# Editing a minibinder against the toxin RelE

The target is RelE, the toxin of a bacterial addiction module, or toxin–antitoxin pair.

Target sequence: MDLFRHEGIEKDFDVLKRFAAPRESLDAWERFFAFKGLRETPGIDQFPGFGSAKVYKGRVVPLKENVGKSKGYRVIFELREESSLSCRILVFSRHGIYHDEQDLIRLVKLRLKS

Starting binder, 64 residues: SMTPREKWIEYNRLARQLKKAKTPEKKLEPASKMYKIAMELDEDPHAAGALVEAVKAVSKILAQ

Predicted starting complex, target first:
Amino acid sequence: MDLFRHEGIEKDFDVLKRFAAPRESLDAWERFFAFKGLRETPGIDQFPGFGSAKVYKGRVVPLKENVGKSKGYRVIFELREESSLSCRILVFSRHGIYHDEQDLIRLVKLRLKS
Amino acid sequence: SMTPREKWIEYNRLARQLKKAKTPEKKLEPASKMYKIAMELDEDPHAAGALVEAVKAVSKILAQ
């Protein structure tokens, strides 16, 4: 499976810089997801409400922190191919970063268009 | 569907299998299953630690 990061992911790392190892944690998740795929990767749910776009939300384990699954990172990605050949990593975030889910949804919509 | 106790028993069985495995190819399946089980466990200090350890093990294997 081919993974591509939206250019905005670098800005997301800046937002997350107060946490330990956000880049390394996403790298580890992407390596597993690229190898095992959507069905075999734990912690992924559909993220509805984006029309014909197939958007998902995944839980990413913070590698340098000892926190539970609910307080770790979140990755939002788009499945670009029907056969799961290509995914685009849209947003990388953390529990509690966005005031409400609508701000996250707006960011996802913005990045889907670019 | 497994109870929390059954999940810990299986997690520990897989951890022993992982320690016995001699090659990255033999390590991958038990480490991957440990990750899936740890993600299903309730949040407590032991489950959080198990989750991090499982992901680190998988990441190390896949980096080879």

The site on RelE spans a helix bearing Arg31, Phe32, Phe35 and Lys36, and loops that include Pro42, Val61, Leu63 and Lys69. The binder meets it with helices 2 and 3 and the loop between them. All structures and binding changes here are computed, not measured. Each variant is compared with the parent sequence, the best design up to that point.

Variant 1. Applied to this binder, E43K, L51H and V52Y are predicted to be very detrimental to binding. In the parent, loop residue Glu43 hydrogen-bonds to target Lys69 and Ser70, while on helix 3 Leu51 rests against target Val61 and Lys69, and Val52 skims the same loop. The variant has no reliable placement. Reversed charge, added polarity or added bulk could each be responsible.

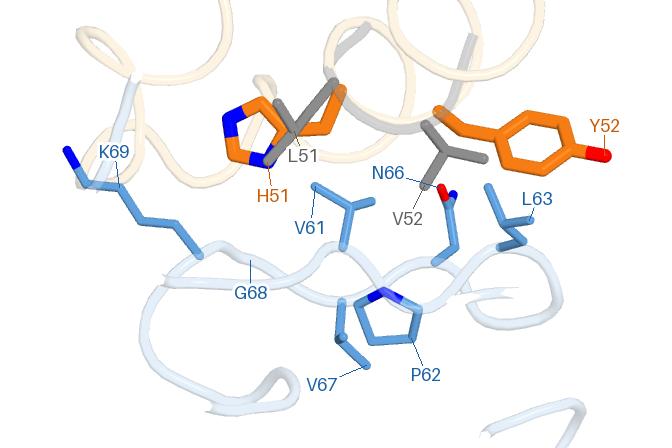
V52Y and L51H laid onto the parent's pose near target Val61 and Leu63, with old side chains gray, new ones orange and target residues blue. Only one of the repeated predictions is pictured each time, with dashes for its possible hydrogen bonds; the text goes by what most predictions agree on, which may be fewer bonds.

Variant 2. Against RelE, S32A makes for a worse predicted binder. Serine and alanine both touch target Phe32 from helix 2. Elsewhere, binder Glu29 gains a salt bridge to target Lys36 and binder Met39 stops packing against target Lys69, a trade that does not clearly explain the decline.

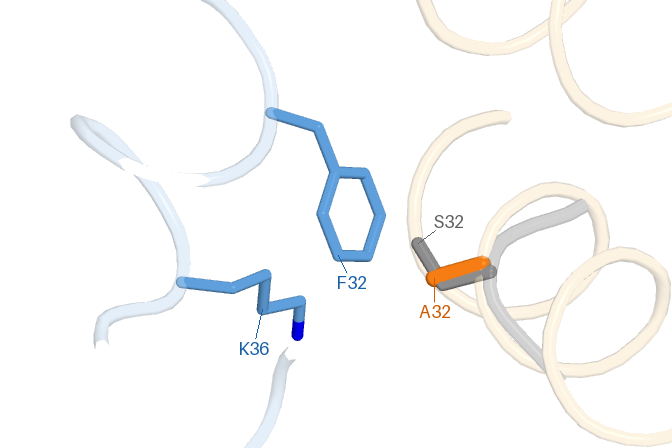
S32A beside target Phe32 and Lys36.

Variant 3. The S59N and L62F variant, set against the parent sequence, is expected to bind far more weakly. On helix 3, Ser59 ordinarily hydrogen-bonds to target Arg31, and Leu62 nestles among target Arg31, Phe32 and Phe35. Both replacements are larger and may fit poorly, but there is no dependable pose to inspect.

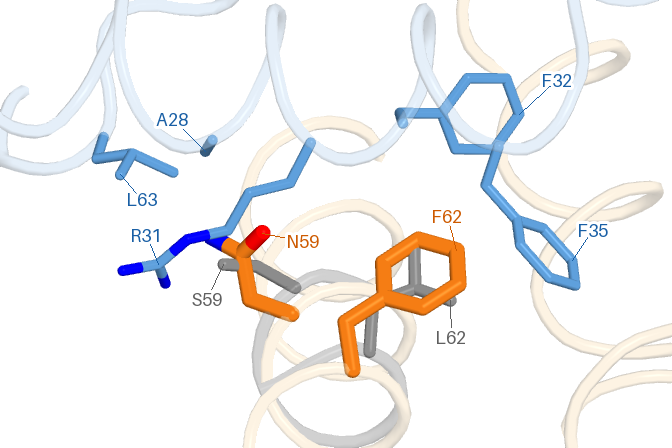
L62F and S59N near target Arg31, Phe32 and Phe35.

Variant 4. With L51V and V58L, the modelled interface is likely much worse than the parent's. Binder position 51 keeps target Val61 but loses Lys69, while position 58 stays on target Phe32. Hydrogen bonds to target Asn66 and Leu63 also disappear, suggesting that the resized side chains unsettle helix 3.

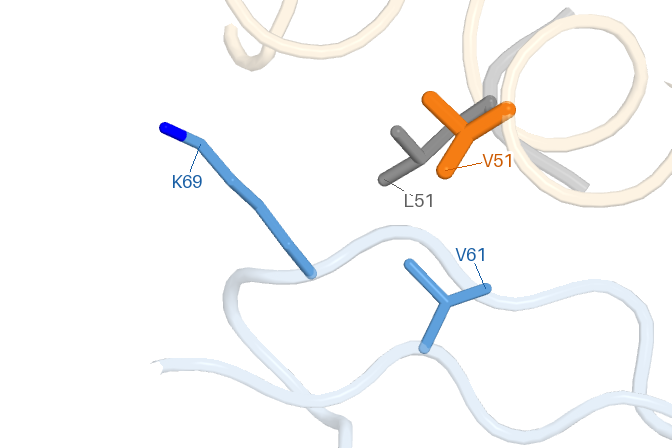
L51V with target Val61 and Lys69.

Variant 5. L28Y, on helix 2, is predicted to harm binding severely. The tyrosine keeps leucine's contact with target Phe35 and adds target Lys36, and binder Asp42 gains a salt bridge to target Lys69. However, binder Lys56 lets go of target Leu63, and packing against target Glu40 is lost. Accommodating the ring may cost more than it returns.

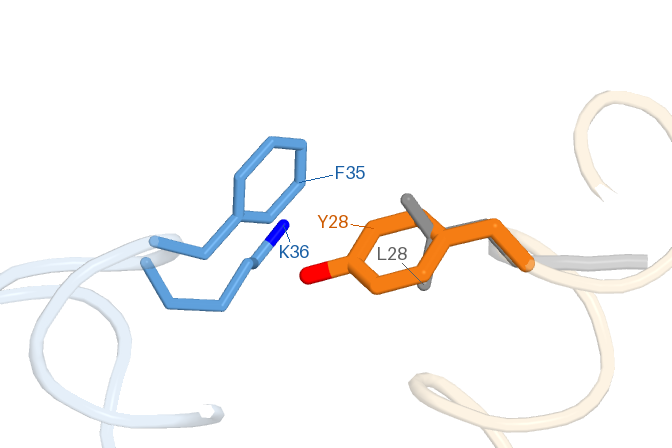
L28Y next to target Phe35 and Lys36.

Variant 6. M34R makes for a better predicted binder and is carried forward. Neither methionine nor arginine at this helix 2 position holds a steady contact with RelE, so the benefit is probably indirect. Binder Leu28 now touches target Lys36, which also forms a salt bridge with binder Glu29. At target Asn66, packing replaces a backbone hydrogen bond.

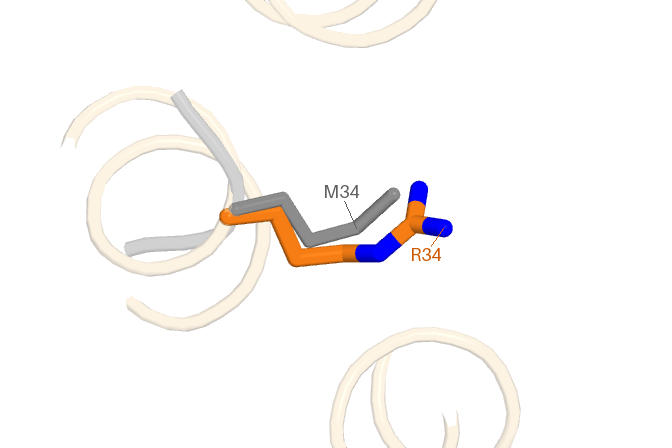
M34R, with no target residue close enough to draw.

Variant 7. Set against the new parent sequence, D42Y with L62S is computed to bind far more weakly. No trustworthy pose emerges. The edits remove a negative loop residue beside target Lys69 and shrink the leucine that covers target Phe32 and Phe35 to a small polar group. Either loss could matter.

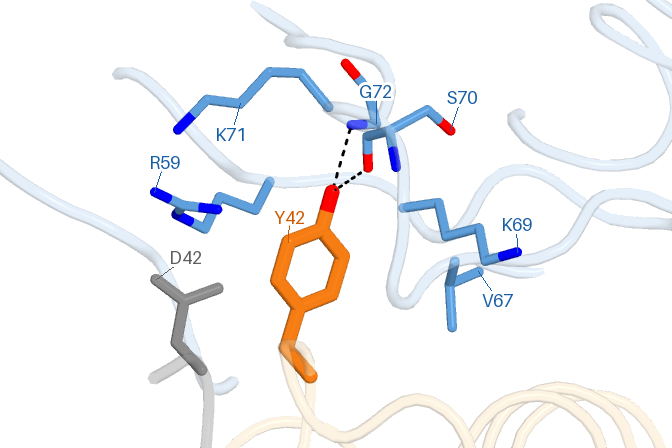
D42Y near target Arg59, Lys69 and Ser70.

Variant 8. The predicted interface for L51Y and L62K is likely far worse than the parent's. The binder shifts, with Tyr51 hydrogen-bonding to the backbone of target Trp29 and touching target Val61 and Leu63. Binder Lys62 retains only target Phe35, and binder Met39 loses its hold on target Lys69. The new contacts apparently cannot offset those given up.

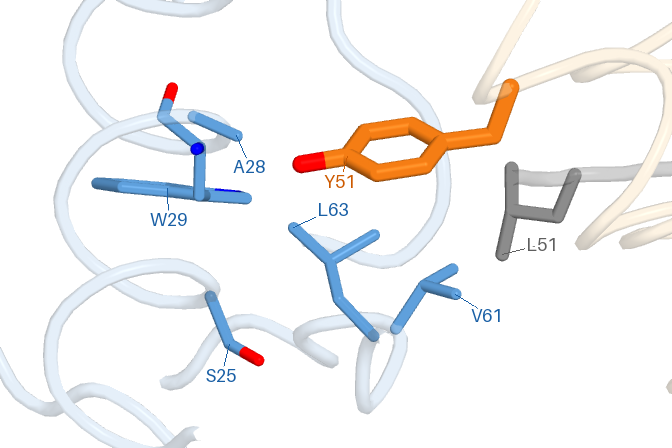
L51Y near target Trp29, Val61 and Leu63, with the old binder laid onto the new pose.

Variant 9. Applied together, S32D, D42E and L62V are predicted to be strongly detrimental. The binder cannot be placed with confidence. Its Asp32 would press a charge against target Phe32, and its Val62 would offer the target helix less nonpolar surface. The longer acid beside target Lys69 looks milder, but cannot be judged separately.

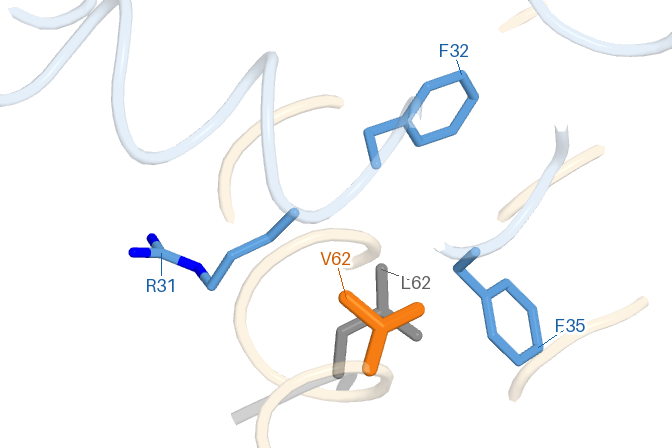
L62V beside target Arg31, Phe32 and Phe35.

Variant 10. Y35K and K56R make for a much worse binder in the prediction. The parent's Tyr35 spans target Phe32 and Pro42 from helix 2, and its Lys56 leans on target Leu63. Trading a broad ring for a flexible, charged chain seems the likelier problem, though the variant yields no firm pose to check.

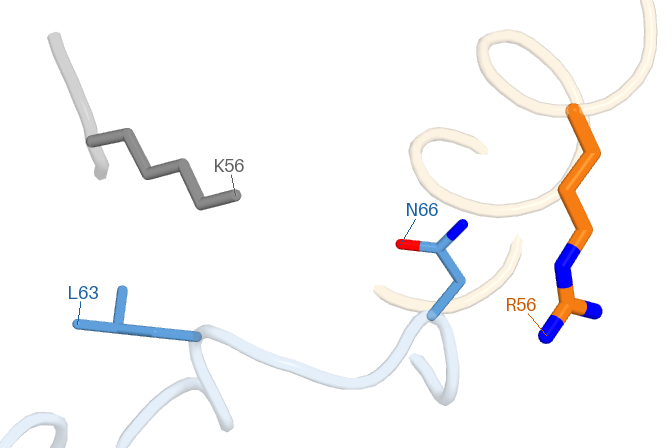
K56R laid onto the parent's pose near target Leu63 and Asn66.

Variant 11. The L28E, V58F and S59L variant is expected to be far weaker than the parent sequence. Its position on RelE is unresolved. The edits would bring a charge to target Phe35, add bulk against target Phe32 and remove the hydrogen bond to target Arg31, all along one target helix.

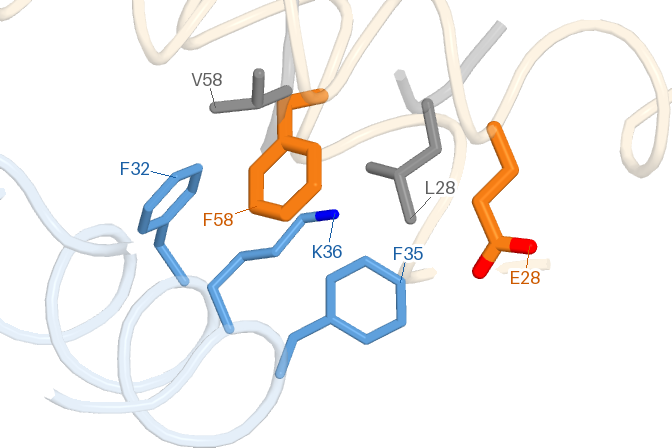
L28E and V58F with target Phe32, Phe35 and Lys36.

Variant 12. For L51V alone, the modelled interface is likely worse than the parent's. Valine again touches target Val61 but misses Lys69, suggesting that leucine's extra reach is useful. The decline is smaller than in variant 4, hinting that V58L added harm there, although the parents differ.

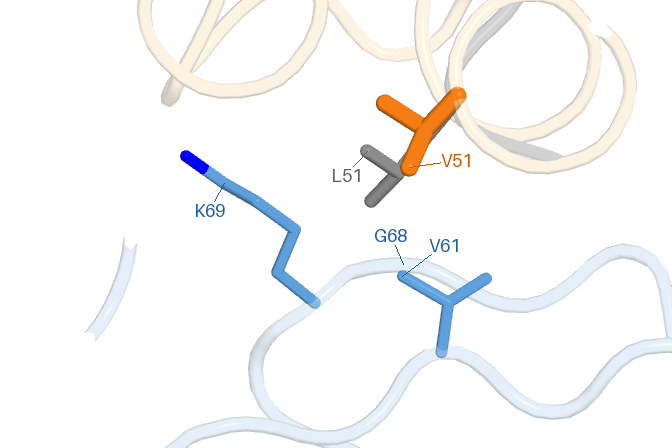
L51V near target Val61, Gly68 and Lys69.

Variant 13. Y35E, M39E and S59R are predicted to damage binding heavily. No convincing complex results. Two acids replace the helix 2 residues that cover target Pro42, and an arginine would face target Arg31. Lost hydrophobic packing and repulsion between like charges are both plausible causes.

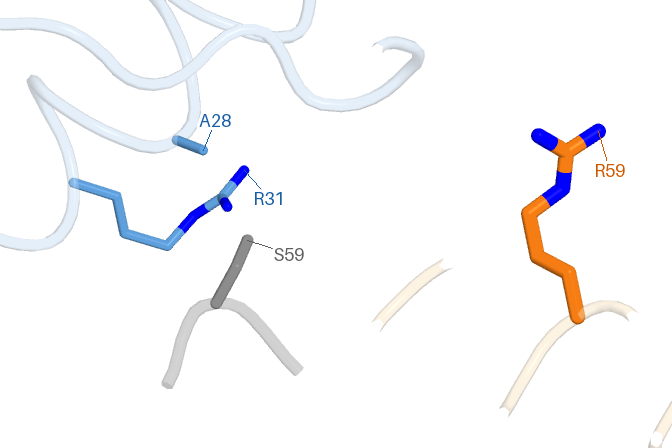
S59R laid onto the parent's pose beside target Ala28 and Arg31.

Variant 14. Against RelE, Y35F, K36T and S59V make for a far worse modelled binder. The binder's new Phe35 keeps tyrosine's partners and adds target Val61. Its Thr36, however, forfeits a salt bridge to target Glu40, and its Val59 trades the hydrogen bond with target Arg31 for contact with target Ala28. Those polar losses may outweigh the added packing.

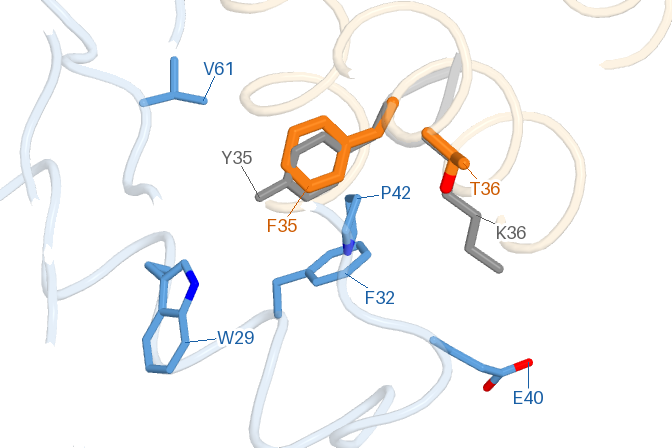
Y35F and K36T among target Phe32, Glu40, Pro42 and Val61.

Variant 15. The S32A and S59E variant is predicted to bind more strongly than the parent sequence, and both edits are kept. Binder Glu59 turns the hydrogen bond with target Arg31 into a salt bridge and packs against target Ala28 and Arg31. Binder Ala32 stays on target Phe32. Since S32A alone hurts the starting design, the charge pair is the likelier source of the gain, though S59E is not tested alone.

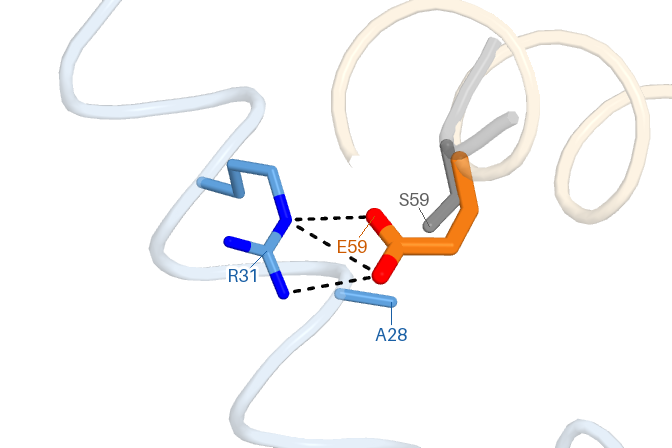
S59E with target Ala28 and Arg31.

Variant 16. With E43M, E59I and L62F, the computed interface is likely about equal to that of the parent, which stays in place. Binder Met43 loses the hydrogen bonds to target Ser70, binder Ile59 touches target Arg31 without a salt bridge, and binder Phe62 keeps only target Phe35. The contacts do not explain why these losses are tolerated.

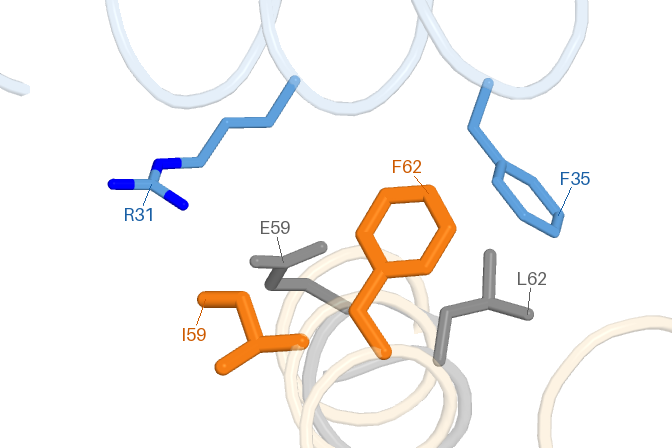
L62F and E59I near target Arg31 and Phe35, with the old binder laid onto the new pose.

Variant 17. Applied to this binder, Y11F, P45R and Q64R are predicted to be beneficial, and all three are carried forward. Early in helix 3, Arg45 reaches target Val67 and Gly68, where proline has no lasting contact. Binder positions 11, on helix 1, and 64, at the chain's end, remain off the interface. P45R offers the most visible explanation, but its effect is not isolated.

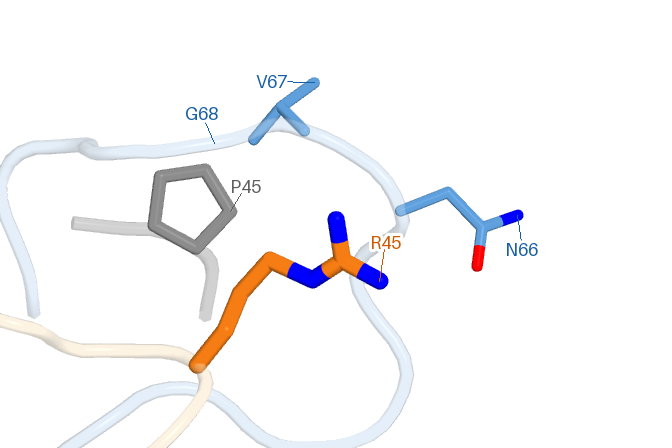
P45R near target Val67 and Gly68, with the old binder laid onto the new pose.

Variant 18. E29Y and L62E make for essentially unchanged predicted binding and are not kept. On helix 2, Tyr29 gives up the salt bridge to target Lys36, while binder Glu62 forms one with target Arg31 and still touches target Phe35. The loss and gain may roughly cancel.

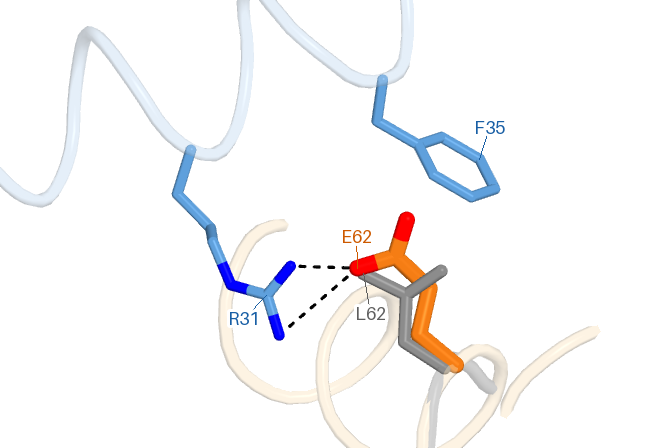
L62E beside target Arg31 and Phe35.

The best design overall is variant 17, which carries Y11F, S32A, M34R, P45R, S59E and Q64R. It is predicted to bind far better than the start, with a confidently modelled interface.

Final sequence: SMTPREKWIEFNRLARQLKKAKTPEKKLEPAAKRYKIAMELDEDRHAAGALVEAVKAVEKILAR

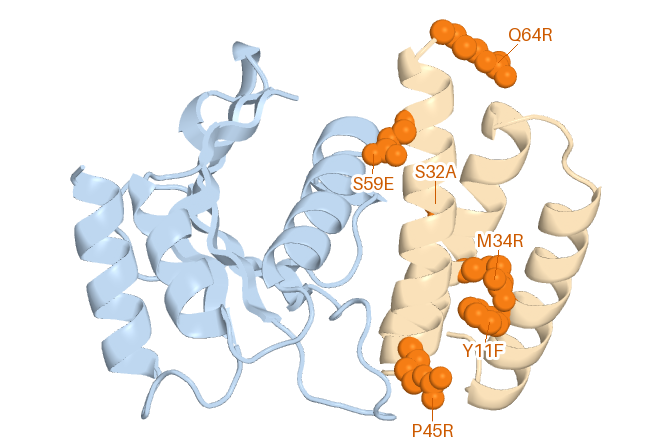
The final complex, with RelE pale blue, the binder pale orange and side chains that differ from the start as orange spheres.

For this target, the predictions favor a nonpolar face over its Phe32, Phe35 and Pro42. Binder Leu28, Ala32, Tyr35 and Met39 supply it from helix 2, and Leu51, Val58 and Leu62 from helix 3. Size seems to matter: leucine fares better than tyrosine at 28 and better than valine at 51. Some partners change along the way, with binder Leu51 ending on target Ala28 and Phe32, and binder Met39 and Asp42 engaging target Arg59.

Around that face, the favored design sets acids near the target's positive charges: binder Glu29 by target Lys36, Asp42 by target Arg59 and Glu59 by target Arg31, although that last pair ends up packing without a salt bridge. It also has arginine at binder position 45, reaching the target loop, and at 34, apparently helping indirectly.

The predictions disfavor variants that put charges at binder positions 28, 32, 35 or 39, though these come only alongside other edits. Position 62 depends on context: replacements accompany large losses in earlier variants, yet phenylalanine and glutamate are tolerated in later ones that preserve contact with target Phe35. Leucine remains the best-supported choice there.